# Minibinder design against a glycosyltransferase 2-like protein

The target is a glycosyltransferase 2-like protein, or possibly one domain of it.

Target sequence: MNTLVCPLVYGTRPLNIIHSNLENAGFPFNVKFINTEGIANALNEGIDEFKEGDYQAIAFLANDIIEPKDWLIKKLIALEKYENAGIVASPIDFERLIPNNEHIISNWIIRKEVIDAVGYFNESMFPYGPIDLDYCERVWIAGFKTFYATNYLAKHIGSHAEGNEYGYDKKEMVNKFWGQFTQDIQAYKNGTKNIKL

Starting binder: MKISKEVANGIKYDLVYKFGYTPEEVEKMSDKELLKALYKSYKKVGERLLKEGIVKSEEEVNEYVADIFAEFGDEALEKLEEVAQ

Structure prediction before any mutation:
């Protein structure tokens, strides 16, 4: 599967985690570093690059998540193995033993067919918000499922300076956009808003 | 039992994200119900960590849950003892 890997490098965190993850992917890939403020905007820059190439999957890497060895090949296998898998993500809390369709956070790999069906992340939630929940809801309406990888555990190391590192408070941003998020998912479900952004 | 809208929406986000709640379910919940759901959800995670040997005692499970509540804010942490009963 021809894969684009997009490390997200906006901010001042050293890149040693990203470089280590790239070395330990365990499968061939093309790489595009994304240095863009706003999480949805950064992910969408990756999607723009994805659309310009002949890729079948796109994988994102945050600069504060350490992936296990062979993480890319493990996620690619999961995309093929799990029923109707559109997205596979890195669990950072505990290992999953069974694949389960659920809202997902952290480092995603997204198959081409999902991007064709639902397009972009919602950039109106800037610089942060429940853009990932919004995307999952649209992915589900399109007929795909979202999973954490099973027998897999990544390590999240960046939350001690949460919000202050980027000049915003994540809880405040979630609160700011929560109403928009809940209205939008109702609009997707009743067909008054297009799931492809 | 009351918490600020910011803390409540933070809890709703986490419940949807990690614990299989739907947005519709959390929007219908009172502040008390949100705090109880948060407690039950992370208590189960803590008990799993104990069973797996990552956490060594029930006291450490309780500390884990308290640390989680503190991350949502002092308002949530102050309510922990009440919702744990």
């Amino acid at each position: 599967m021809n894969t684009l890997v997009c490390p997200l490098v906006y901010g001042t965190r050293p890149l040693n985690i990203i470089h280590s993850n790239l070395e330990n992917a365990g499968f061939p890939f093309n790489v595009k570093f994304i240095n863009t403020e706003g999480i949805a905007n950064a992910l969408n820059e990756g999607i723009d690059e994805f659309k310009e190439g002949d890729y079948q999957a796109i994988a994102f890497l945050a600069n504060d998540i350490i992936e296990p060895k062979d993480w890319l090949i493990k996620k690619l296998i999961a995309l093929e193995k799990y029923e109707n898998a559109g997205i596979v993500a890195s669990p950072i809390d505990f290992e999953r033993l069974i694949p389960n369709n659920e809202h997902i956070i952290s480092n995603w790999i997204i198959r081409k067919e999902v991007i064709d069906a639902v397009g972009y992340f919602n950039e109106s939630m800037f610089p942060y918000g429940p853009i990932d929940l919004d995307y999952c809801e649209r992915v589900w309406i399109a007929g795909f499922k979202t999973f954490y990888a099973t027998n897999y555990l990544a390590k999240h190391i960046g939350s001690h300076a949460e919000g202050n590192e980027y000049g915003y408070d994540k809880k405040e941003m979630v609160n700011k956009f929560w109403g928009q998020f809940t209205q939008d998912i109702q609009a997707y479900k009743n067909g008054t808003k297009n799931i492809k952004l | 039992m009351k918490i600020s809208k910011e803390v409540a929406n933070g809890i709703k986000y986490d419940l949807v994200y990690k614990f299989g709640y739907t947005p519709e379910e959390v929007e219908k919940m009172s502040d008390k119900e949100l705090l109880k759901a948060l407690y039950k959800s992370y208590k189960k995670v803590g008990e799993r960590l104990l069973k797996e040997g990552i956490v060594k005692s029930e006291e450490e499970v309780n500390e884990y849950v308290a640390d989680i509540f503190a991350e949502f804010g002092d308002e949530a942490l102050e309510k922990l003892e009440e919702v744990a009963q």

All structures and all gains or losses in binding described here were computed, and none was checked by experiment.

## Binder positions near and away from the target's helices

Step 1 tried E24Q in the binder's helix 2, and the modelled interaction got much weaker. E24 had formed a salt bridge with target K189 and a hydrogen bond with Q186, whereas glutamine only grazed I185 and K189. The side chains are similar in size, so the negative charge probably mattered. The starting design remained the reference, the best so far.

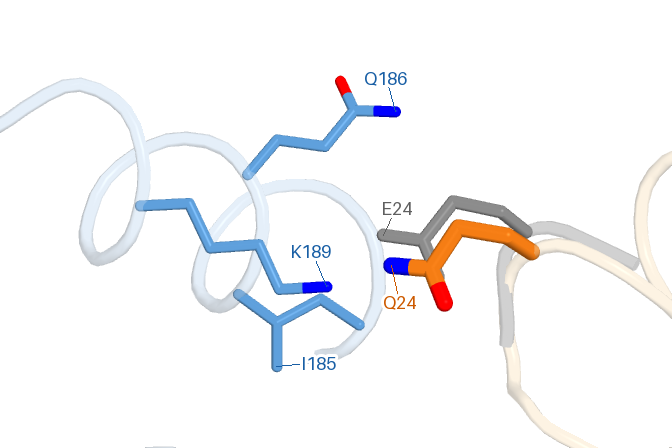
E24Q near target I185, Q186 and K189, with the old side chain gray, the new one orange and target residues blue. In every panel, a dashed line is a polar contact in that particular model; only those that persist from model to model count as bonds in the text.

Step 2, Y13Q in helix 1, gave a far poorer predicted binder. The tyrosine had hydrogen-bonded to target Y128 and nestled among P130, L133, V174 and W178. With glutamine, the binder could not be placed reliably, suggesting that this largely hydrophobic pocket needed the ring.

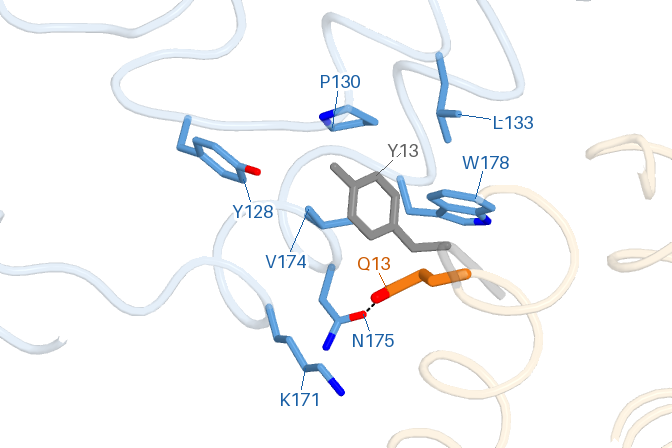
Y13Q among target Y128, P130, L133, V174 and W178.

Step 3 combined L49K in helix 3 with D74E in helix 5, and came out ahead in the prediction. Neither position touched the target consistently before or after, so the contacts did not explain the gain, and neither replacement could be credited alone. Both were carried forward in the new reference.

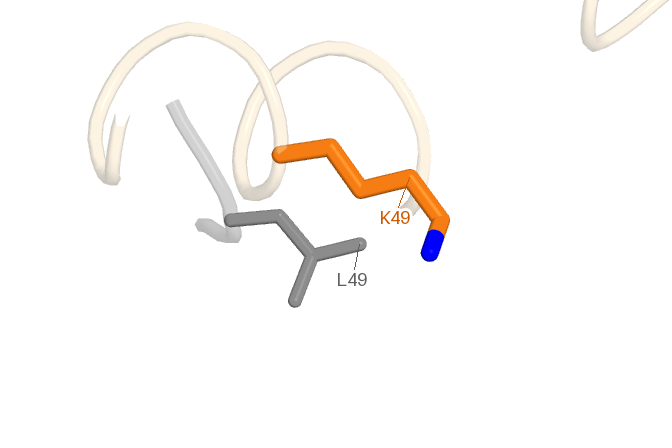
L49K, with no target residue close enough to draw.

Step 4 paired K12N with Y13M and fell far behind the reference in the prediction. Binder K12 had lain against target W178, which Y13 also touched, and the variant had no dependable placement. Methionine is hydrophobic but lacks a ring and hydroxyl, while asparagine lacks lysine's reach. Either change could have contributed.

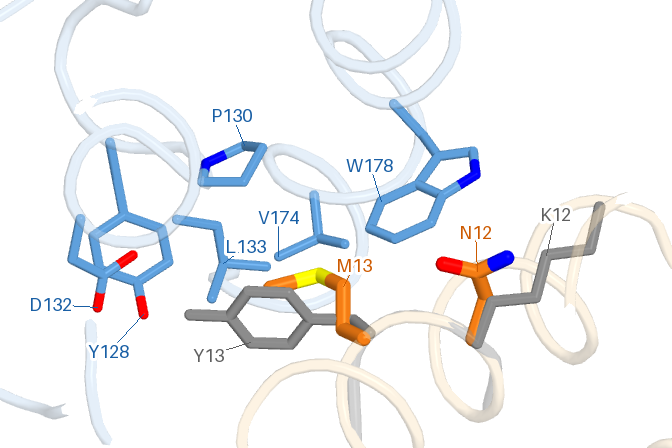
Y13M and K12N laid onto the earlier pose, near target Y128, L133 and W178.

With P23K in step 5, the modelled interaction weakened sharply. This helix 2 proline had rested on target F181 and I185. Lysine found no lasting partner and the binder sat differently, probably because a long, charged side chain suited that nonpolar patch poorly.

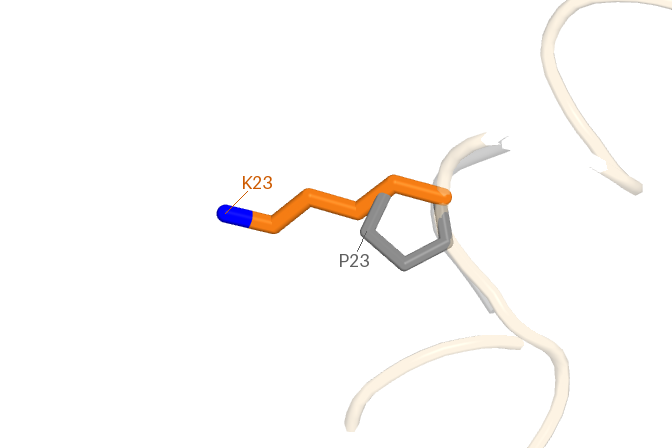
P23K, with the old binder laid onto the new pose and no target residue close enough to draw.

## Helix 1 and the surface around target W178

Step 6 made Y13R and F72L, producing a much poorer predicted binder. Y13 had filled its pocket, while F72 in helix 4 had only skimmed target K171. The variant's position was uncertain. Putting a charge in the pocket seemed the likelier cause, although the replacements were not separated.

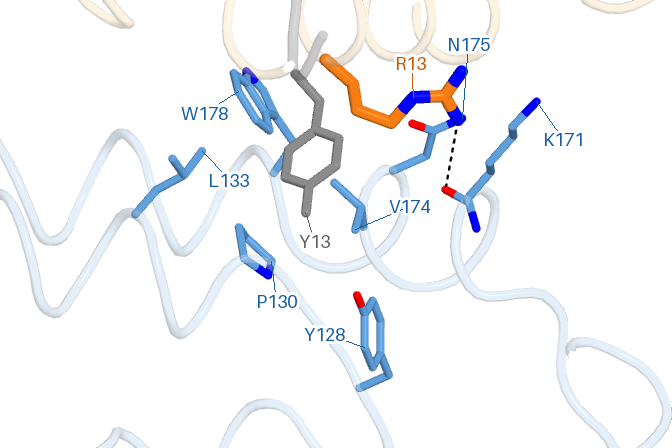
Y13R among target Y128, P130, L133, V174 and W178.

In step 7, N9K with Y17E came out far behind in the prediction. Binder N9 had hydrogen-bonded to target N175 and leaned on W178. Binder Y17 had touched target I105, D132 and L133, hydrogen-bonding to D132. The binder moved elsewhere, with K9 forming a salt bridge to target E23 and E17 brushing target L15. That salt bridge evidently did not make up for the original contacts.

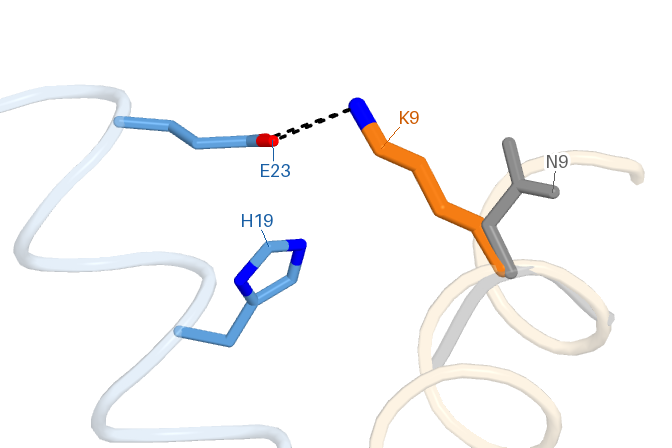
N9K near target H19 and E23, with the old binder laid onto the new pose.

Step 8 tested Y13I alone, and the modelled interaction was much weaker. No trustworthy arrangement replaced the tyrosine's pocket contacts. Isoleucine is nonpolar but short and branched, so hydrophobicity alone was apparently not enough here.

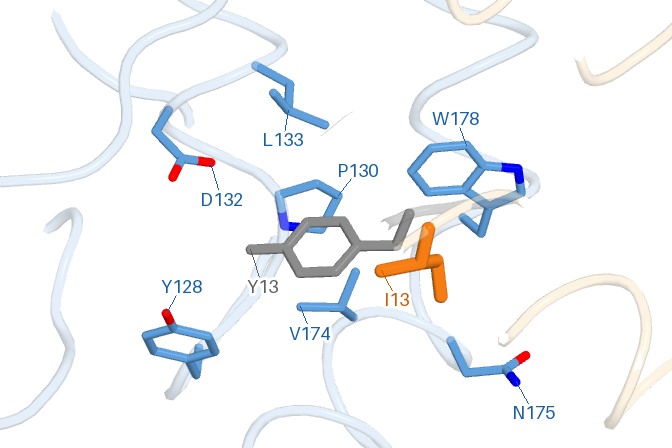
Y13I among target Y128, P130, L133, V174 and W178.

N9L and Y17F, in step 9, made a far poorer predicted binder, again without a reliable placement. Leucine could not reproduce N9's hydrogen bond to target N175, nor phenylalanine Y17's to target D132. The pairing left open which loss mattered.

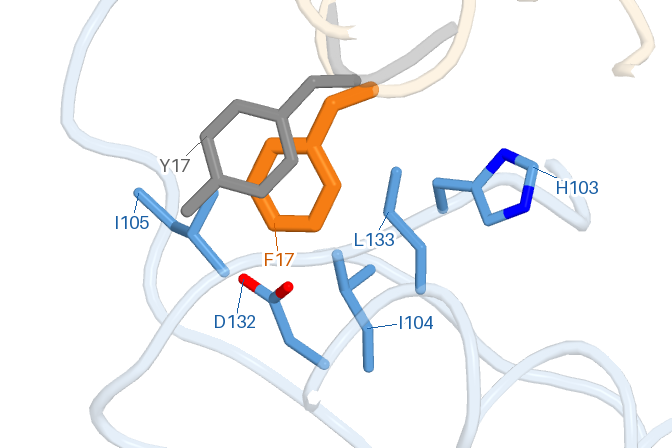
Y17F laid onto the earlier pose, near target H103, I105, D132 and L133.

Step 10 brought together Y13N and V16I, which trailed the reference by a wide margin in the prediction. V16 had sat against target H103 and L133, next to Y13's pocket. In a different pose, N13 hydrogen-bonded to target H19 and I16 had no regular contact. Since losing Y13 alone had already been costly, this said little about isoleucine at 16.

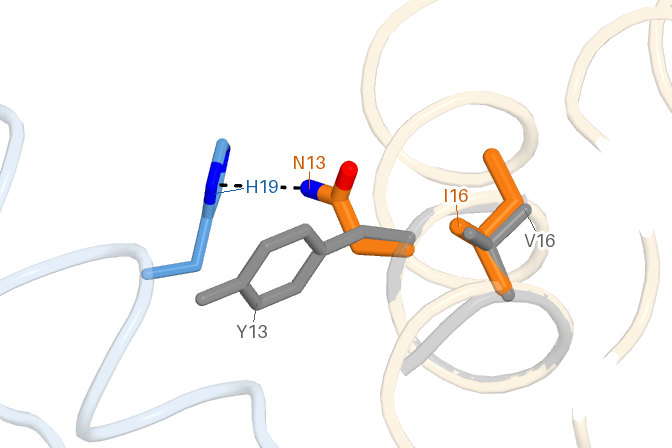
Y13N and V16I near target H19, with the old binder laid onto the new pose.

Step 11 isolated N9K, and the modelled interaction again became far weaker. N9's contacts with target N175 and W178 gave way to an uncertain placement, suggesting a need for a compact polar side chain. This replacement alone could have accounted for step 7.

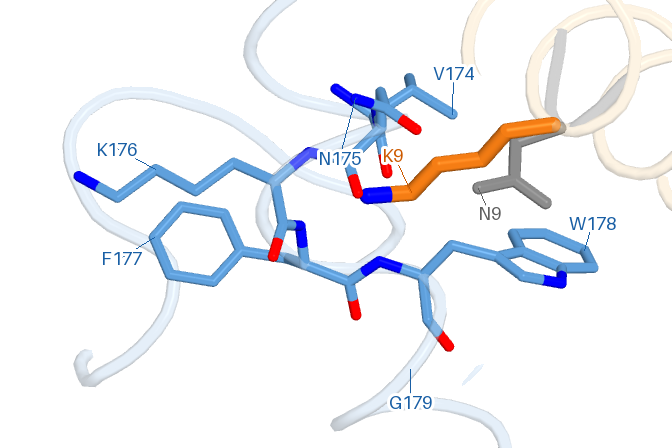
N9K laid onto the earlier pose, near target V174, N175 and W178.

Step 12 coupled Y13R with R48N and yielded a much poorer predicted binder. R48 in helix 3 had lain against target F94, but the variant could not be positioned with confidence. As the pocket tyrosine was also gone, the effect of shortening R48 stayed unknown.

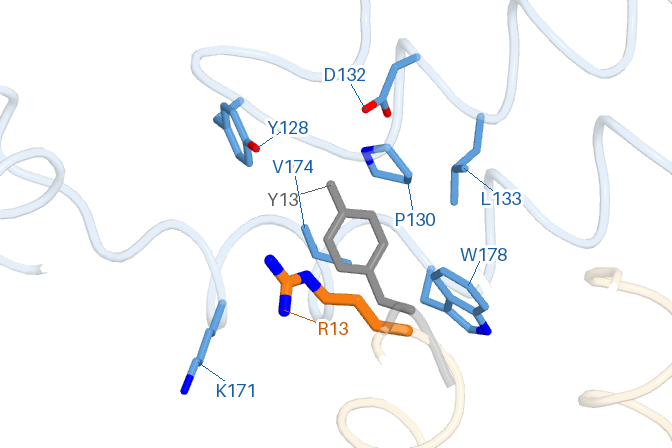
Y13R among target Y128, P130, D132, L133 and W178.

## Helix 2 and the rim of the interface

Step 13, E27R with F72Y, finished far behind in the prediction. Binder E27 had hydrogen-bonded to target W178 and touched T182, while F72 had been marginal. No clear pose emerged. Arginine's side chain cannot accept a hydrogen bond from tryptophan, a plausible cause, though F72Y may have contributed.

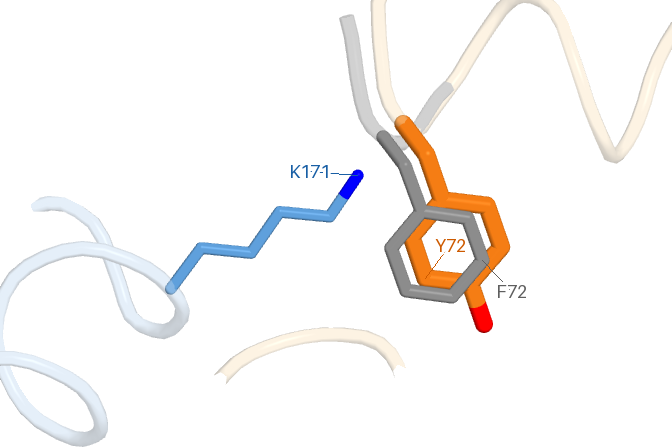
F72Y beside target K171.

Step 14 introduced Y17R in helix 1, and the modelled interaction got much stronger. Arginine kept the contact with target I105 but gave up those with D132 and L133. Meanwhile, binder Y13 gained contact and a hydrogen bond with D132, and binder E6 reached target E172.

Removing Y17 may have freed D132 for Y13, and a positive charge may suit that acidic neighbourhood, although no R17 salt bridge appeared. The glutamate and phenylalanine tried here earlier had both come with N9 replacements, so they could not test this idea. Y17R joined L49K and D74E in the new reference.

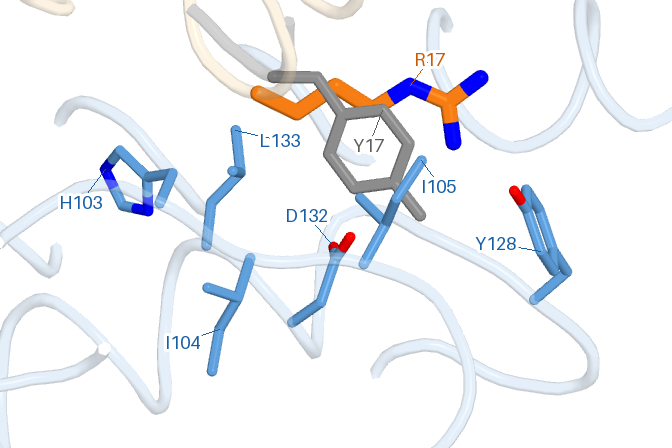
Y17R near target H103, I105, Y128, D132 and L133.

K5S, in step 15, left the modelled interaction about the same. The helix 1 lysine had only just reached target N175, and serine hydrogen-bonded to it. Such a bond near the edge may simply replace one to water. The reference kept K5.

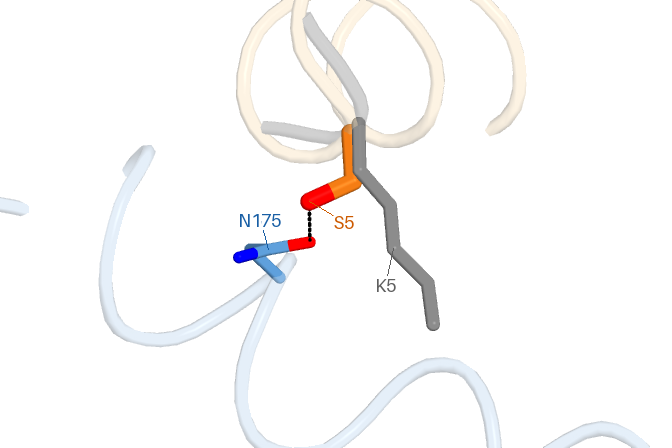
K5S beside target N175.

Step 16 tried E27D, which came out roughly level in the prediction and was not adopted. Aspartate preserved the hydrogen bond to target W178 but lost the T182 contact, while binder V26 came to rest against W178. The acidic group seemed to matter more than its reach.

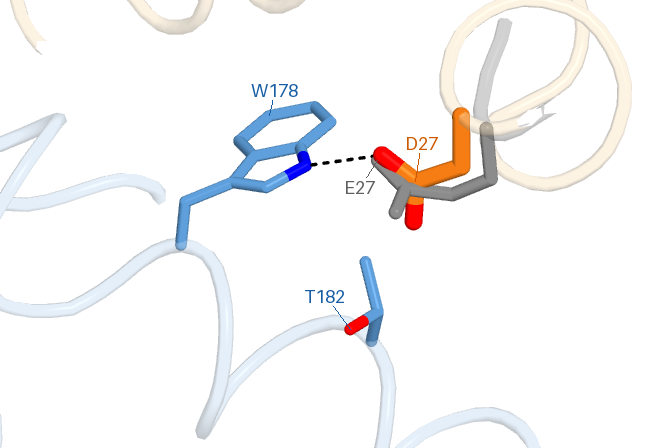
E27D beside target W178 and T182.

In step 17, E52R in helix 3 gave a poorer predicted binder. By now, binder V45, K49 and E52 all lay against target F94. Arginine made only glancing contact with F94 and E95, and V45 and K49 lost their hold on F94. A further positive charge near the binder's R48 and K49 may have unsettled this patch.

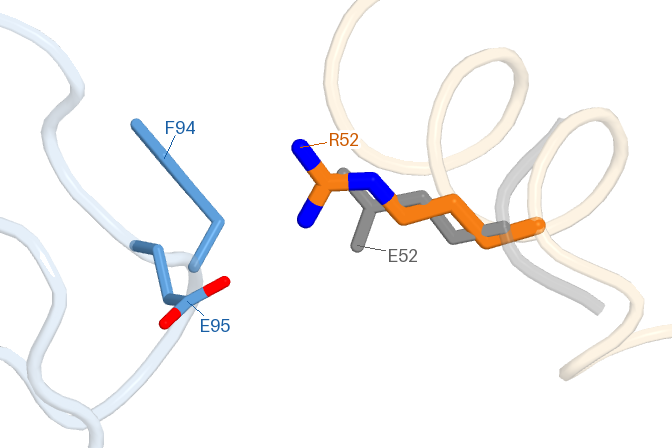
E52R near target F94 and E95.

Step 18 made P23D, and the modelled interaction weakened greatly. Proline's contacts with target F181 and I185 disappeared, aspartate made no stable ones, and the pose changed. With both charges faring badly, this site appeared to favor a nonpolar side chain, or proline's backbone shape.

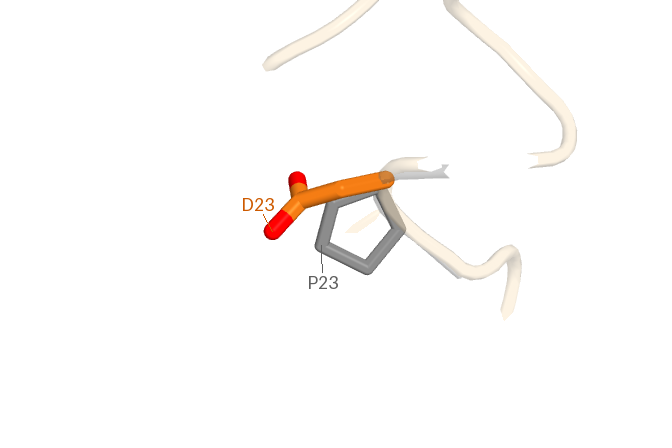
P23D, with the old binder laid onto the new pose and no target residue close enough to draw.

## The whole interface

The best design came from step 14 and carried Y17R, L49K and D74E. It was a far better predicted binder than the start, with a confidently modelled interface.

Final binder: MKISKEVANGIKYDLVRKFGYTPEEVEKMSDKELLKALYKSYKKVGERKLKEGIVKSEEEVNEYVADIFAEFGEEALEKLEEVAQ

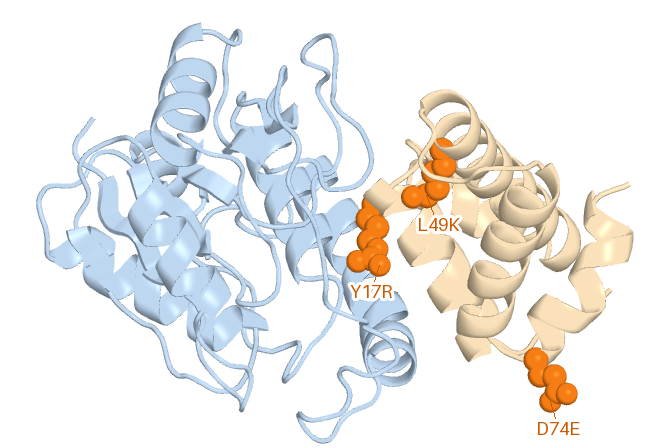
The final complex, with the target pale blue, the binder pale orange and side chains that differ from the start as orange spheres.

The predictions favored a helix 1 built around tyrosine at binder position 13, filling the target's P130, L133, V174 and W178 pocket and hydrogen-bonding to D132. They also favored a compact polar asparagine at 9, facing target N175, and arginine over tyrosine at 17, beside target I105. Binder K12 and V16 added contacts but were never changed alone.

In helix 2, they favored proline at 23 against target F181 and I185, a negative charge at 24 for target K189, and either acidic residue at 27 for target W178. In helix 3, binder V45, R48, K49 and E52 gathered around target F94, with glutamate preferred to arginine at 52.

The predictions argued against replacing the binder's Y13, putting lysine at 9, adding a charge at 23 or neutralizing 24. They gave no reward for a new hydrogen bond at position 5.